Antibody edits against a DUF7210 domain

Target, a DUF7210 domain-containing protein (possibly one domain of a longer chain): MKLKAIKPIYIGGDVVVEGREFETNEQHGRELERKGYAVEVEIMDAAEPAEPAEPVEAVNSDKGKKGKK
Starting antibody Fv, heavy chain (HC) then light chain (LC): VH: EVQLVESGGGLVQPGGSLRLSCAASEFTISGYDMSWVRQAPGKGLEWVSVIFKNGIIFYADSVKGRFTISRDNSKNTLYLQMNSLRAEDTGVYYCARMYFGRIDYWGQGTLVTVSS VL: DIQMTQSPSSLSASVGDRVTITCQASQDVFNGLNWYQQKPGKAPKLLIFDISKLYTGVPSRFSASGSGTDFTFTISSLQPEDIATYYCHQMLDILFTFGQGTRLEIK

Backbone model:
């Protein structure tokens, strides 16, 4: 089961930041989703017309500051 | 066997700065997630900051913007740069190694006292 | 922000007593719940991880259980060397919150 974190979580010794995809078993994944830690990643886009709010570009500059790895 | 040795604590006035060091031995710090945890006198444990293996960093809200966690892999040493210190930052600062969702090793701590 | 609330804040018990400490999380922490012991003047040390697993070298009188938001830590027969403060700690949500601690003393 593939999910996307909606807040930063520490799973299996790994950090998963908000917006990053990760995999886990279905039982664990459904519980994470029900408890508000992640959402299931759907393979189908409902093709909703371009909602104008794609603000991800605004965070690009911040990525350069974190490039210290 | 695994050892974490903190240093750099001391007495400092409010608004001052200190840099804490944590020297690691018997393991390579770049292979582990590392945290700082502090304890005010007579109080409980408070997580301060983490640096993950992949370089991602988080801070507690109470120190964000004032403290900077870093590491020097060539010296096998973790650092905490503390600026704009306040009285509420007084406490013992522990270096902590994280492994699979737990802290498995702690240093003995270094005391930071922020007082006029 | 996951808040961790321990109960009681302090207690006194006699050698040989069964001691129970509880910890409540404000949100489900799954298996990201650990217990630490801190003896006076010493650094903390890990006792129990993943809710109920004993860390290497920890005596079998220590145990823990729980799920979701409610967790219990137990010493089956209190020993004099168990004088310490005990902390629960969540490590699921990144702001890795500790409980406020339970100070245990021997009568």
């Amino acid at each position: 089961m593939k999910l996307k974190a909606i807040k930063p979580i520490y799973i299996g010794g790994d950090v998963v930041v908000e917006g990053r995809e990760f995999e886990t078993n279905e039982q664990h994944g459904r519980e994470l989703e029900r408890k508000g830690y992640a959402v299931e990643v759907e393979i189908m886009d409902a093709a909703e017309p371009a909602e104008p709010a794609e603000p991800v570009e605004a965070v690009n500059s911040d990525k350069g500051k974190k490039g210290k790895k | 066997e695994v050892q974490l040795v903190e240093s750099g604590g001391g007495l400092v006035q409010p608004g001052g700065s200190l840099r804490l060091s944590c020297a690691a031995s018997e393991f390579t710090i770049s292979g582990y997630d590392m945290s700082w945890v502090r304890q005010a006198p007579g109080k409980g444990l408070e997580w301060v900051s983490v640096i993950f293996k992949n370089g991602i960093i988080f801070y507690a809200d109470s120190v964000k913007g004032r403290f900077t966690i870093s590491r020097d892999n060539s010296k096998n040493t973790l650092y905490l740069q503390m600026n704009s210190l306040r009285a509420e930052d007084t406490g013992v600062y522990y270096c902590a190694r994280m492994y699979f969702g737990r802290i498995d090793y702690w240093g003995q701590g270094t005391l930071v006292t922020v007082s006029s | 922000d996951i808040q961790m609330t321990q109960s009681p804040s302090s207690l006194s018990a006699s050698v040989g007593d069964r001691v129970t400490i509880t910890c409540q999380a404000s949100q489900d922490v799954f298996n990201g719940l650990n217990w630490y012991q801190q003896k006076p003047g010493k650094a903390p040390k890990l006792l129990i991880f993943d809710i109920s697993k004993l860390y290497t070298g920890v005596p079998s009188r220590f145990s823990a259980s729980g799920s979701g938001t409610d967790f219990t830590f137990t010493i089956s027969s209190l020993q004099p060397e168990d004088i310490a403060t005990y902390y629960c700690h969540q490590m699921l949500d990144i702001l890795f919150t500790f409980g406020q601690g339970t100070r245990l003393e021997i009568k």

Residues marked HC or LC belong to the antibody; the others belong to the target. Numbering runs sequentially along each chain shown, so it differs from the usual antibody schemes. Every effect on binding described here comes from a computed view of the interface, as do the structures, and nothing has been measured at the bench.

The site combines strand residues (Ile9, Tyr10, Ile11, Asp14, Val15), loop residues (Lys7, Pro8, Gly12, Gly13, Val17, Tyr37) and one face of a helix (His28, Glu31, Leu32, Lys35). It is largely greasy and aromatic, with charged groups around it. In the starting model, HC covers the strands: HC Asp33 hydrogen-bonds to Tyr10, HC Phe52 packs on Tyr10 and Val15, and HC Phe58 packs on Pro8 and Val17. LC covers the helix and Tyr37, mainly through LC Phe30, while LC Asp93 forms a salt bridge with Lys7. Each design below is compared with the reference, meaning the best design so far.

Q: LC Asn31 sits in CDR-L1, beside LC Phe30. What does the edit Asn31 to Gly do?

A: LC Asn31 to Gly is predicted to be harmful, so the reference stays as it is. The contacts don't explain this. LC Asn31 has no steady contact with the target to lose, and the model does not place the glycine reliably. The edit does remove a polar side chain from the loop that carries LC Phe30, which may matter indirectly.

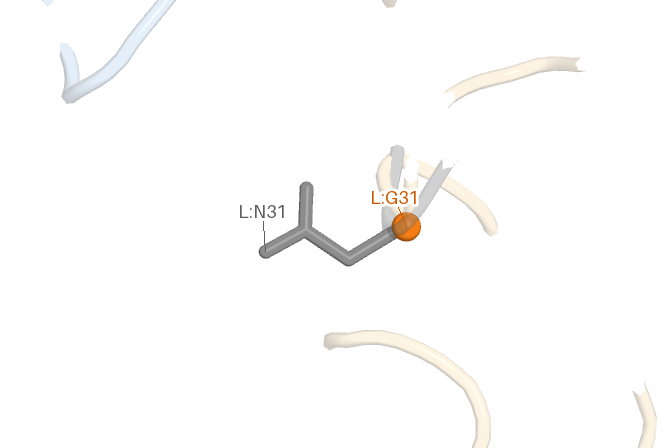
Close-up of LC Asn31 to Gly, with the old side chain in gray and the new residue in orange; target residues would be blue, but none is close enough to be drawn. Only one of the repeated predictions is pictured each time, with dashes for its possible hydrogen bonds; some don't hold up in repeat predictions, and the text doesn't count them.

Q: LC Leu92, in CDR-L3, packs on Tyr37 and pairs with Tyr10 backbone to backbone. What if the edit is Leu92 to Phe?

A: LC Leu92 to Phe is predicted to be helpful, and it joins the reference. The backbone pairing with Tyr10 remains, while the new side chain packs on Ile9, Ile11, Leu32 and Tyr37. A likely reason is that the larger aromatic ring covers more of this greasy surface. The gain comes despite a loss elsewhere: HC Lys53 no longer hydrogen-bonds to the backbone of Gly13.

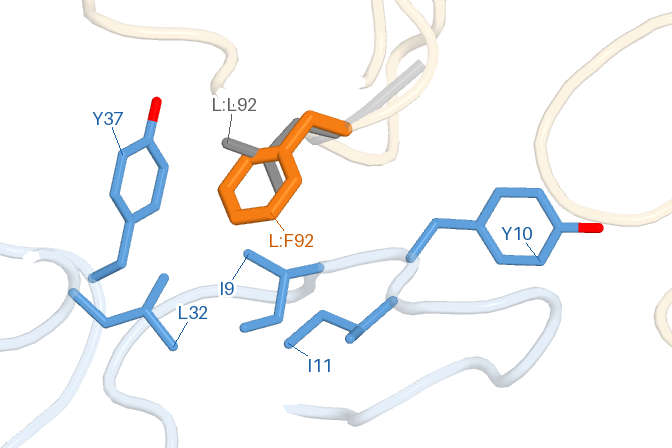
Close-up of LC Leu92 to Phe, with target residues Ile9, Tyr10, Ile11, Leu32 and Tyr37.

Q: Three HC edits come together: Asn54 to Tyr and Ile56 to Leu in CDR-H2, and Phe100 to Ser in CDR-H3. How does this design fare?

A: The combination of HC Asn54 to Tyr, Ile56 to Leu and Phe100 to Ser is predicted to be harmful, and none of it is kept. HC Asn54 only grazed Val15, and HC Tyr54 finds no steady contact. HC Ile56 packed on Val17; HC Leu56 packs on Val15 and Val56 instead. HC Phe100 packed on Gly12, whereas HC Ser100 just grazes Gly13. The antibody also shifts on the target. Losing the greasy bulk of HC Phe100 may contribute, but the three edits cannot be separated.

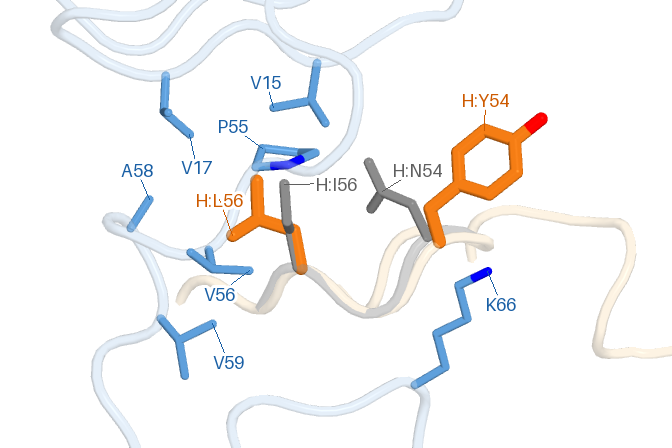
Close-up of HC Ile56 to Leu and HC Asn54 to Tyr, the old antibody laid onto the new pose, with target residues Val15, Val17, Pro55, Val56, Ala58, Val59 and Lys66.

Q: LC Gln27, in CDR-L1, hydrogen-bonds to Lys7 and Tyr37. What follows from the edit Gln27 to Asn?

A: A helpful effect is predicted for LC Gln27 to Asn, which is carried forward alongside LC Phe92. LC Asn27 keeps a hydrogen bond to Tyr37, packs on that residue, and adds a hydrogen bond to the backbone of Lys35. The bond to Lys7 goes, but LC Asp93 now forms a salt bridge there. HC Phe100 stops packing on Gly12, and LC Phe30 stops packing on Lys35. The shorter amide side chain probably suits this spot better.

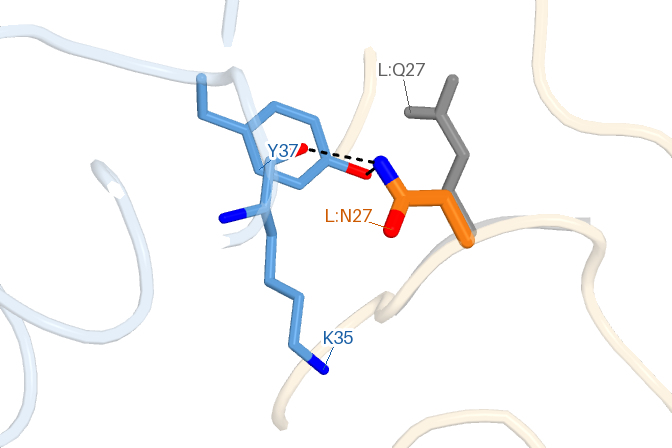
Close-up of LC Gln27 to Asn, the old antibody laid onto the new pose, with target residues Lys35 and Tyr37.

Q: HC Gly101, in CDR-H3, lightly touches Tyr10 and Gly13. Does the edit Gly101 to Gln change the prediction?

A: HC Gly101 to Gln is predicted to be harmless, with no clear gain, and the reference keeps its glycine. The polar side chain of HC Gln101 hydrogen-bonds to the backbone of Tyr10, and the backbone of HC Phe100 also bonds to Tyr10. The pose shifts as well, so the new bonds may be offset by changes elsewhere.

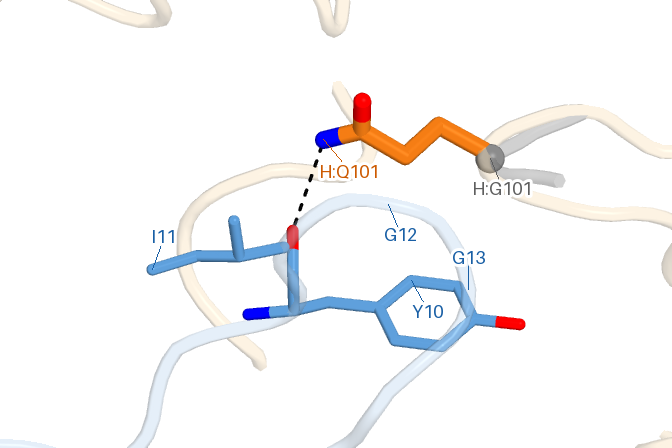
Close-up of HC Gly101 to Gln, the old antibody laid onto the new pose, with target residues Tyr10, Ile11, Gly12 and Gly13.

Q: Three neighbors in CDR-L3 change at once: LC Met91 to Trp, Phe92 to Ile and Asp93 to Val. What is the result?

A: Together, LC Met91 to Trp, Phe92 to Ile and Asp93 to Val are predicted to be very harmful, and the reference is unchanged. LC Trp91 still packs on Tyr10, as LC Met91 did. LC Ile92 keeps the backbone pairing with Tyr10 but loses the packing of LC Phe92 on Ile9, Ile11, Leu32 and Tyr37. LC Val93 still packs on Tyr37 but cannot form the salt bridge with Lys7. HC Met98 also leaves Tyr10, while HC Lys53, Ile56 and Phe100 gain contacts with Gly13, Val15 and Gly13 respectively. The lost aromatic ring is a plausible cause, though the edits were not tested separately here.

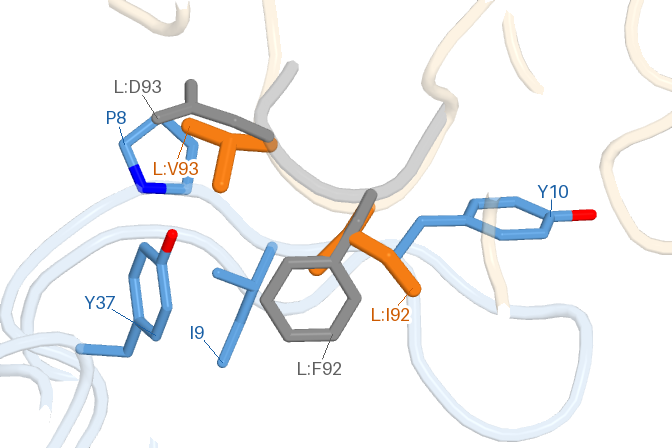
Close-up of LC Phe92 to Ile and LC Asp93 to Val, the old antibody laid onto the new pose, with target residues Pro8, Ile9, Tyr10 and Tyr37.

Q: LC Phe30, in CDR-L1, packs on His28, Glu31, Leu32 and Tyr37. What if the edit is Phe30 to Lys?

A: LC Phe30 to Lys is predicted to be very harmful, so LC Phe30 stays. The model gives no trustworthy placement for the lysine, so its new contacts are unknown. The likely reason is the exchange of a greasy aromatic ring for a charged, flexible chain where the target offers Leu32 and Tyr37.

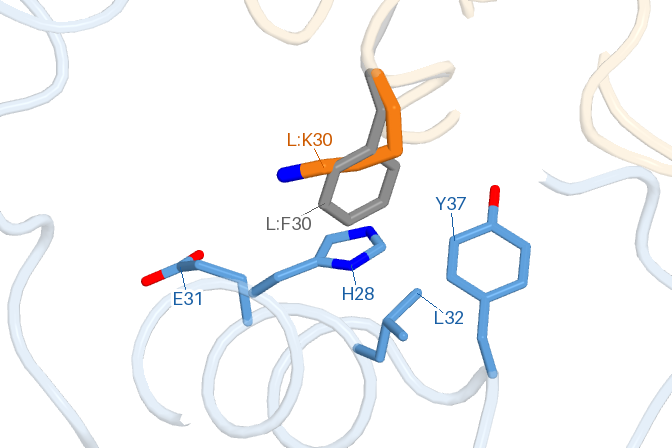
Close-up of LC Phe30 to Lys, laid onto the earlier design's pose, with target residues His28, Glu31, Leu32 and Tyr37.

Q: HC Phe100, in CDR-H3, now only grazes Gly12 and Gly13. What does the edit Phe100 to Leu do?

A: The prediction for HC Phe100 to Leu is harmless, and the reference keeps its phenylalanine. HC Leu100 grazes the same two glycines. Both side chains are greasy, and neither leans much on the target, so the swap probably costs little.

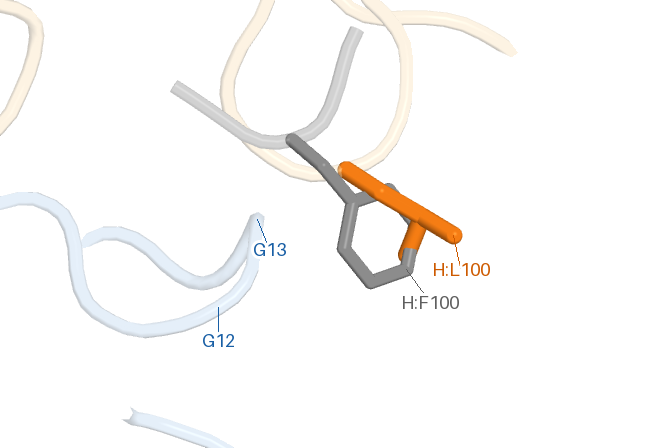
Close-up of HC Phe100 to Leu, with target residues Gly12 and Gly13.

Q: LC Ile94, in CDR-L3, pairs with Pro8 backbone to backbone and packs on Pro8, Ile9, Tyr10 and Val15. Can it lose one carbon, through the edit Ile94 to Val?

A: LC Ile94 to Val is predicted to be harmless, and the reference does not change. LC Val94 keeps the backbone pairing and the packing on Pro8 and Ile9, but no longer packs on Tyr10 or Val15. HC Lys53 regains its hydrogen bond to the backbone of Gly13. Valine is slightly smaller but equally greasy, which may be why the effect is small.

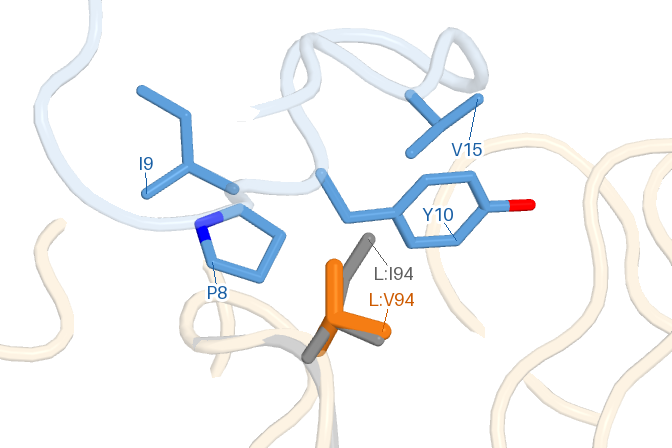
Close-up of LC Ile94 to Val, with target residues Pro8, Ile9, Tyr10 and Val15.

Q: LC Asp93, in CDR-L3, forms a salt bridge with Lys7 and packs on Tyr37. What does the edit Asp93 to Tyr do on its own?

A: LC Asp93 to Tyr is predicted to be very harmful, and it is dropped. LC Tyr93 still packs on Tyr37, but the salt bridge is gone. Nearby, LC Asn27 loses its hydrogen bond to the backbone of Lys35 and its packing on Tyr37, and LC Asp28 stops packing on Lys35. HC Phe100 gains packing on Gly12. The bulky tyrosine perhaps disturbs its LC neighbors, adding to the loss of charge.

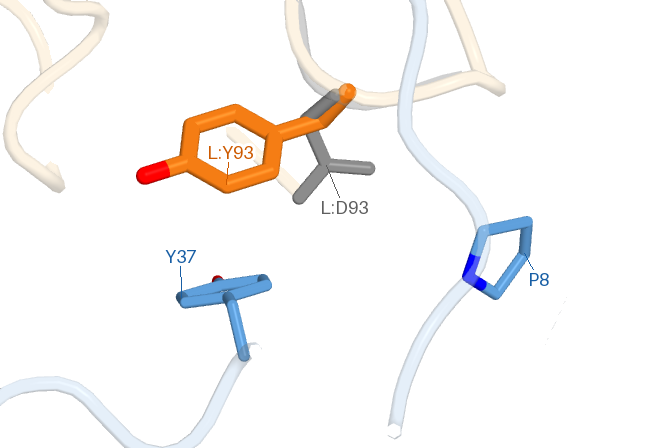
Close-up of LC Asp93 to Tyr, the old antibody laid onto the new pose, with target residues Pro8 and Tyr37.

Q: Three LC edits are combined: Asn27 to Ser in CDR-L1, with Phe92 to Leu and Ile94 to Leu in CDR-L3. How does the design fare?

A: LC Asn27 to Ser, Phe92 to Leu and Ile94 to Leu are jointly predicted to be very harmful, and the reference stands. None of the new side chains is placed reliably, so only what they replace can be described. LC Asn27 bonded to Tyr37 and the backbone of Lys35, LC Phe92 packed on Ile9, Ile11, Leu32 and Tyr37, and LC Ile94 packed on Pro8, Ile9, Tyr10 and Val15. Losing the aromatic ring at LC 92 may weigh heavily, but no single edit can be blamed.

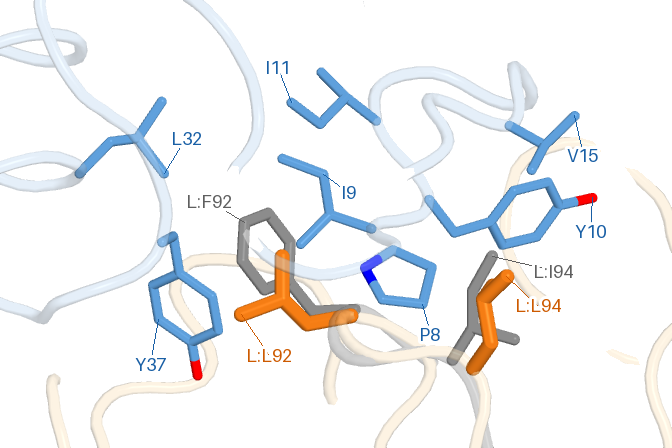
Close-up of LC Phe92 to Leu and LC Ile94 to Leu, laid onto the earlier design's pose, with target residues Pro8, Ile9, Tyr10, Ile11, Val15, Leu32 and Tyr37.

Q: LC Asn27 is polar but uncharged. What if the edit is Asn27 to Glu?

A: LC Asn27 to Glu is predicted to be very harmful, so asparagine remains. LC Glu27 keeps a hydrogen bond to Tyr37 but loses the one to the backbone of Lys35, along with the packing on Tyr37. The pose shifts, and three other LC contacts vanish: the backbone bond from LC Asp28 to Tyr37, the salt bridge from LC Asp93 to Lys7, and the backbone pairing of LC Ile94 with Pro8. The longer, charged side chain seems a poor substitute for the compact amide.

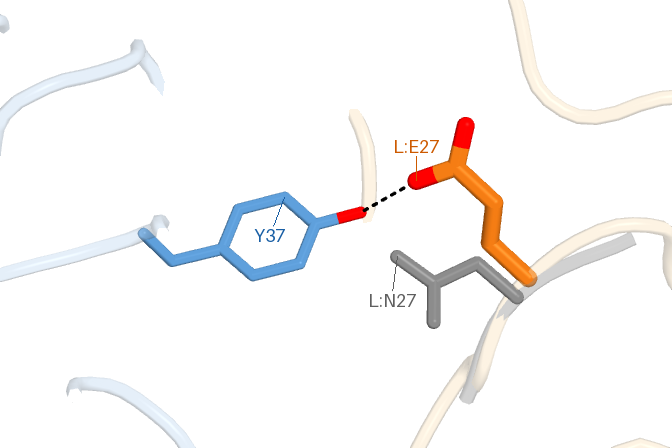
Close-up of LC Asn27 to Glu, the old antibody laid onto the new pose, with target residue Tyr37.

Q: HC Phe52, in CDR-H2, packs on Tyr10 and Val15. What happens with the edit Phe52 to Leu?

A: HC Phe52 to Leu is predicted to be very harmful, and the reference keeps its phenylalanine. HC Leu52 still packs on Val15 but not on Tyr10. The pose shifts: LC Phe92, Ile94 and Phe96 lose packing on Ile11, Ile9 and Tyr10 respectively. New contacts, including a salt bridge from HC Lys53 to Asp14, don't make up for this in the prediction. The smaller side chain, with no ring, probably cannot cover Tyr10 as well.

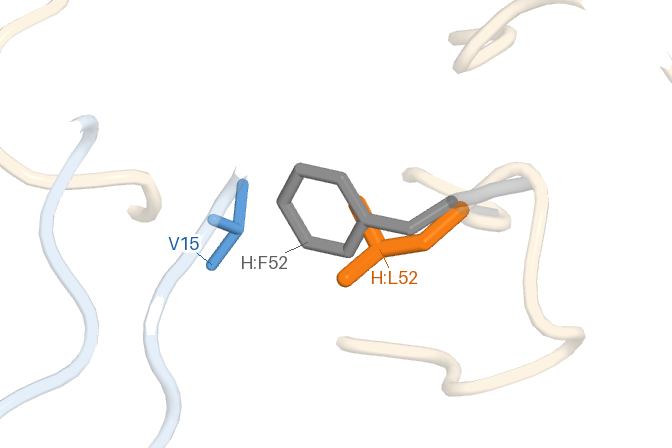
Close-up of HC Phe52 to Leu, the old antibody laid onto the new pose, with target residue Val15.

Q: One design joins HC Lys53 to Arg in CDR-H2, HC Met98 to Ile in CDR-H3 and LC Asp93 to Met in CDR-L3. What is the combined effect?

A: HC Lys53 to Arg, HC Met98 to Ile and LC Asp93 to Met are together predicted to be helpful, and all three enter the reference. HC Lys53 only grazed Gly13; HC Arg53 hydrogen-bonds to its backbone and forms a salt bridge with Asp14. HC Ile98 packs on Tyr10, as HC Met98 did. LC Met93 gives up the salt bridge with Lys7 but packs on Lys7 and Tyr37. HC Ile56 gains packing on Val15, while LC Phe92 loses Ile11 and LC Ile94 loses Val15. The opposite charges of HC Arg53 and Asp14 may help, but the edits' shares are unknown.

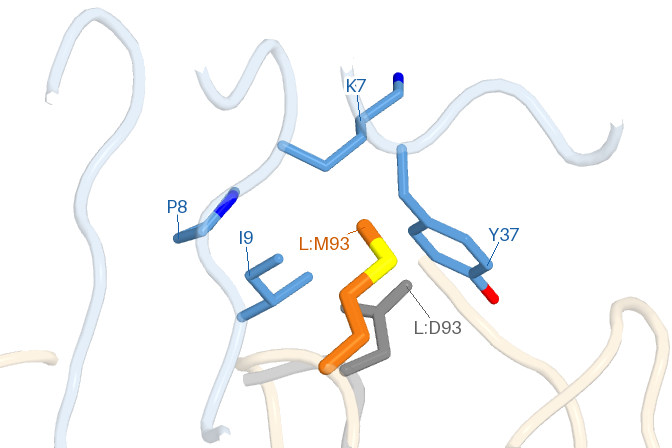
Close-up of LC Asp93 to Met, with target residues Lys7, Pro8, Ile9 and Tyr37.

Q: LC Gly32, in CDR-L1, has no steady contact with the target. What does the edit Gly32 to Ala do?

A: LC Gly32 to Ala is predicted to be harmless, and the reference keeps its glycine. LC Ala32 makes no steady contact either. The edit adds only a small methyl group away from the target, consistent with the flat result.

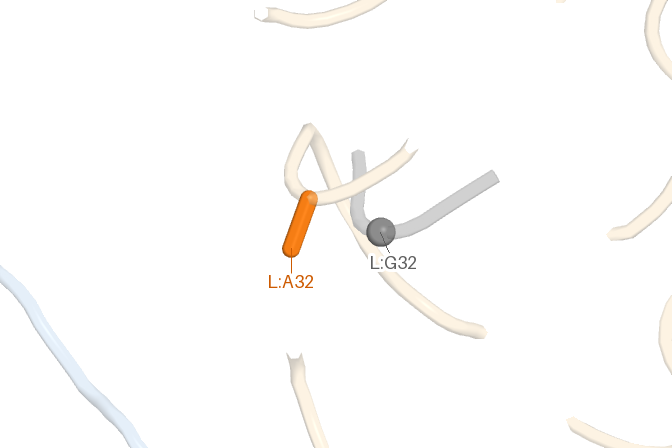
Close-up of LC Gly32 to Ala; no target residue is close enough to be drawn.

The best design overall is therefore the reference carrying HC Arg53, HC Ile98, LC Asn27, LC Phe92 and LC Met93. Its binding is predicted to be far better than that of the starting antibody.

Final antibody Fv, HC then LC: VH: EVQLVESGGGLVQPGGSLRLSCAASEFTISGYDMSWVRQAPGKGLEWVSVIFRNGIIFYADSVKGRFTISRDNSKNTLYLQMNSLRAEDTGVYYCARIYFGRIDYWGQGTLVTVSS VL: DIQMTQSPSSLSASVGDRVTITCQASNDVFNGLNWYQQKPGKAPKLLIFDISKLYTGVPSRFSASGSGTDFTFTISSLQPEDIATYYCHQMFMILFTFGQGTRLEIK

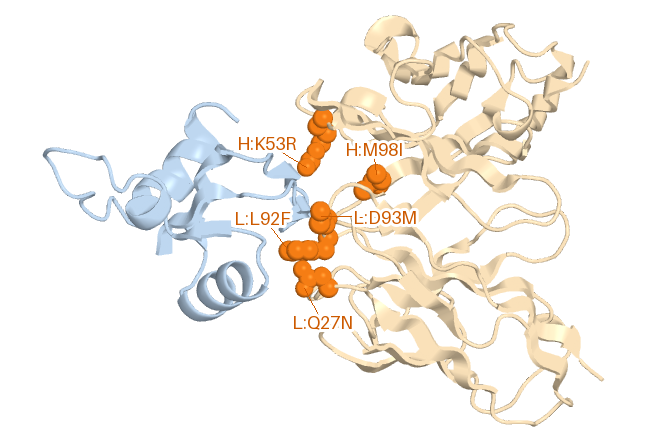
The whole final complex, with the target in pale blue, the antibody in pale orange, and the side chains that differ from the start as orange spheres.

What does this target want from a binder? The predictions favor aromatic side chains over its greasy patches. HC Phe52 covers Tyr10 and Val15, and LC Phe30 covers the helix and Tyr37; replacing either alone is predicted to be very harmful. At LC 92, phenylalanine is favored over leucine by a single edit, and the two later designs that removed it also fare badly, though other edits came with them.

At LC 27, the predictions favor a short, uncharged amide that reaches both Tyr37 and the backbone of Lys35; glutamate is best avoided. LC 94 wants a modest greasy side chain, with isoleucine and valine about equal. At LC 93, tyrosine is best avoided. Methionine appears in the best design, so the salt bridge with Lys7 is not essential in that setting, but methionine's own effect is untested. The same doubt covers HC Arg53, whose positive charge sits well beside Asp14, and HC Ile98 against Tyr10.

Positions that lean little on the target are more forgiving: HC Leu100, HC Gln101 and LC Ala32 all look harmless. LC Asn31 is the warning, since its change to glycine is predicted to be harmful without any lost contact to explain it. HC Asp33, HC Phe58 and LC Asp28 also touch the target in the final model, but no edit tests them, so keeping them is the cautious choice.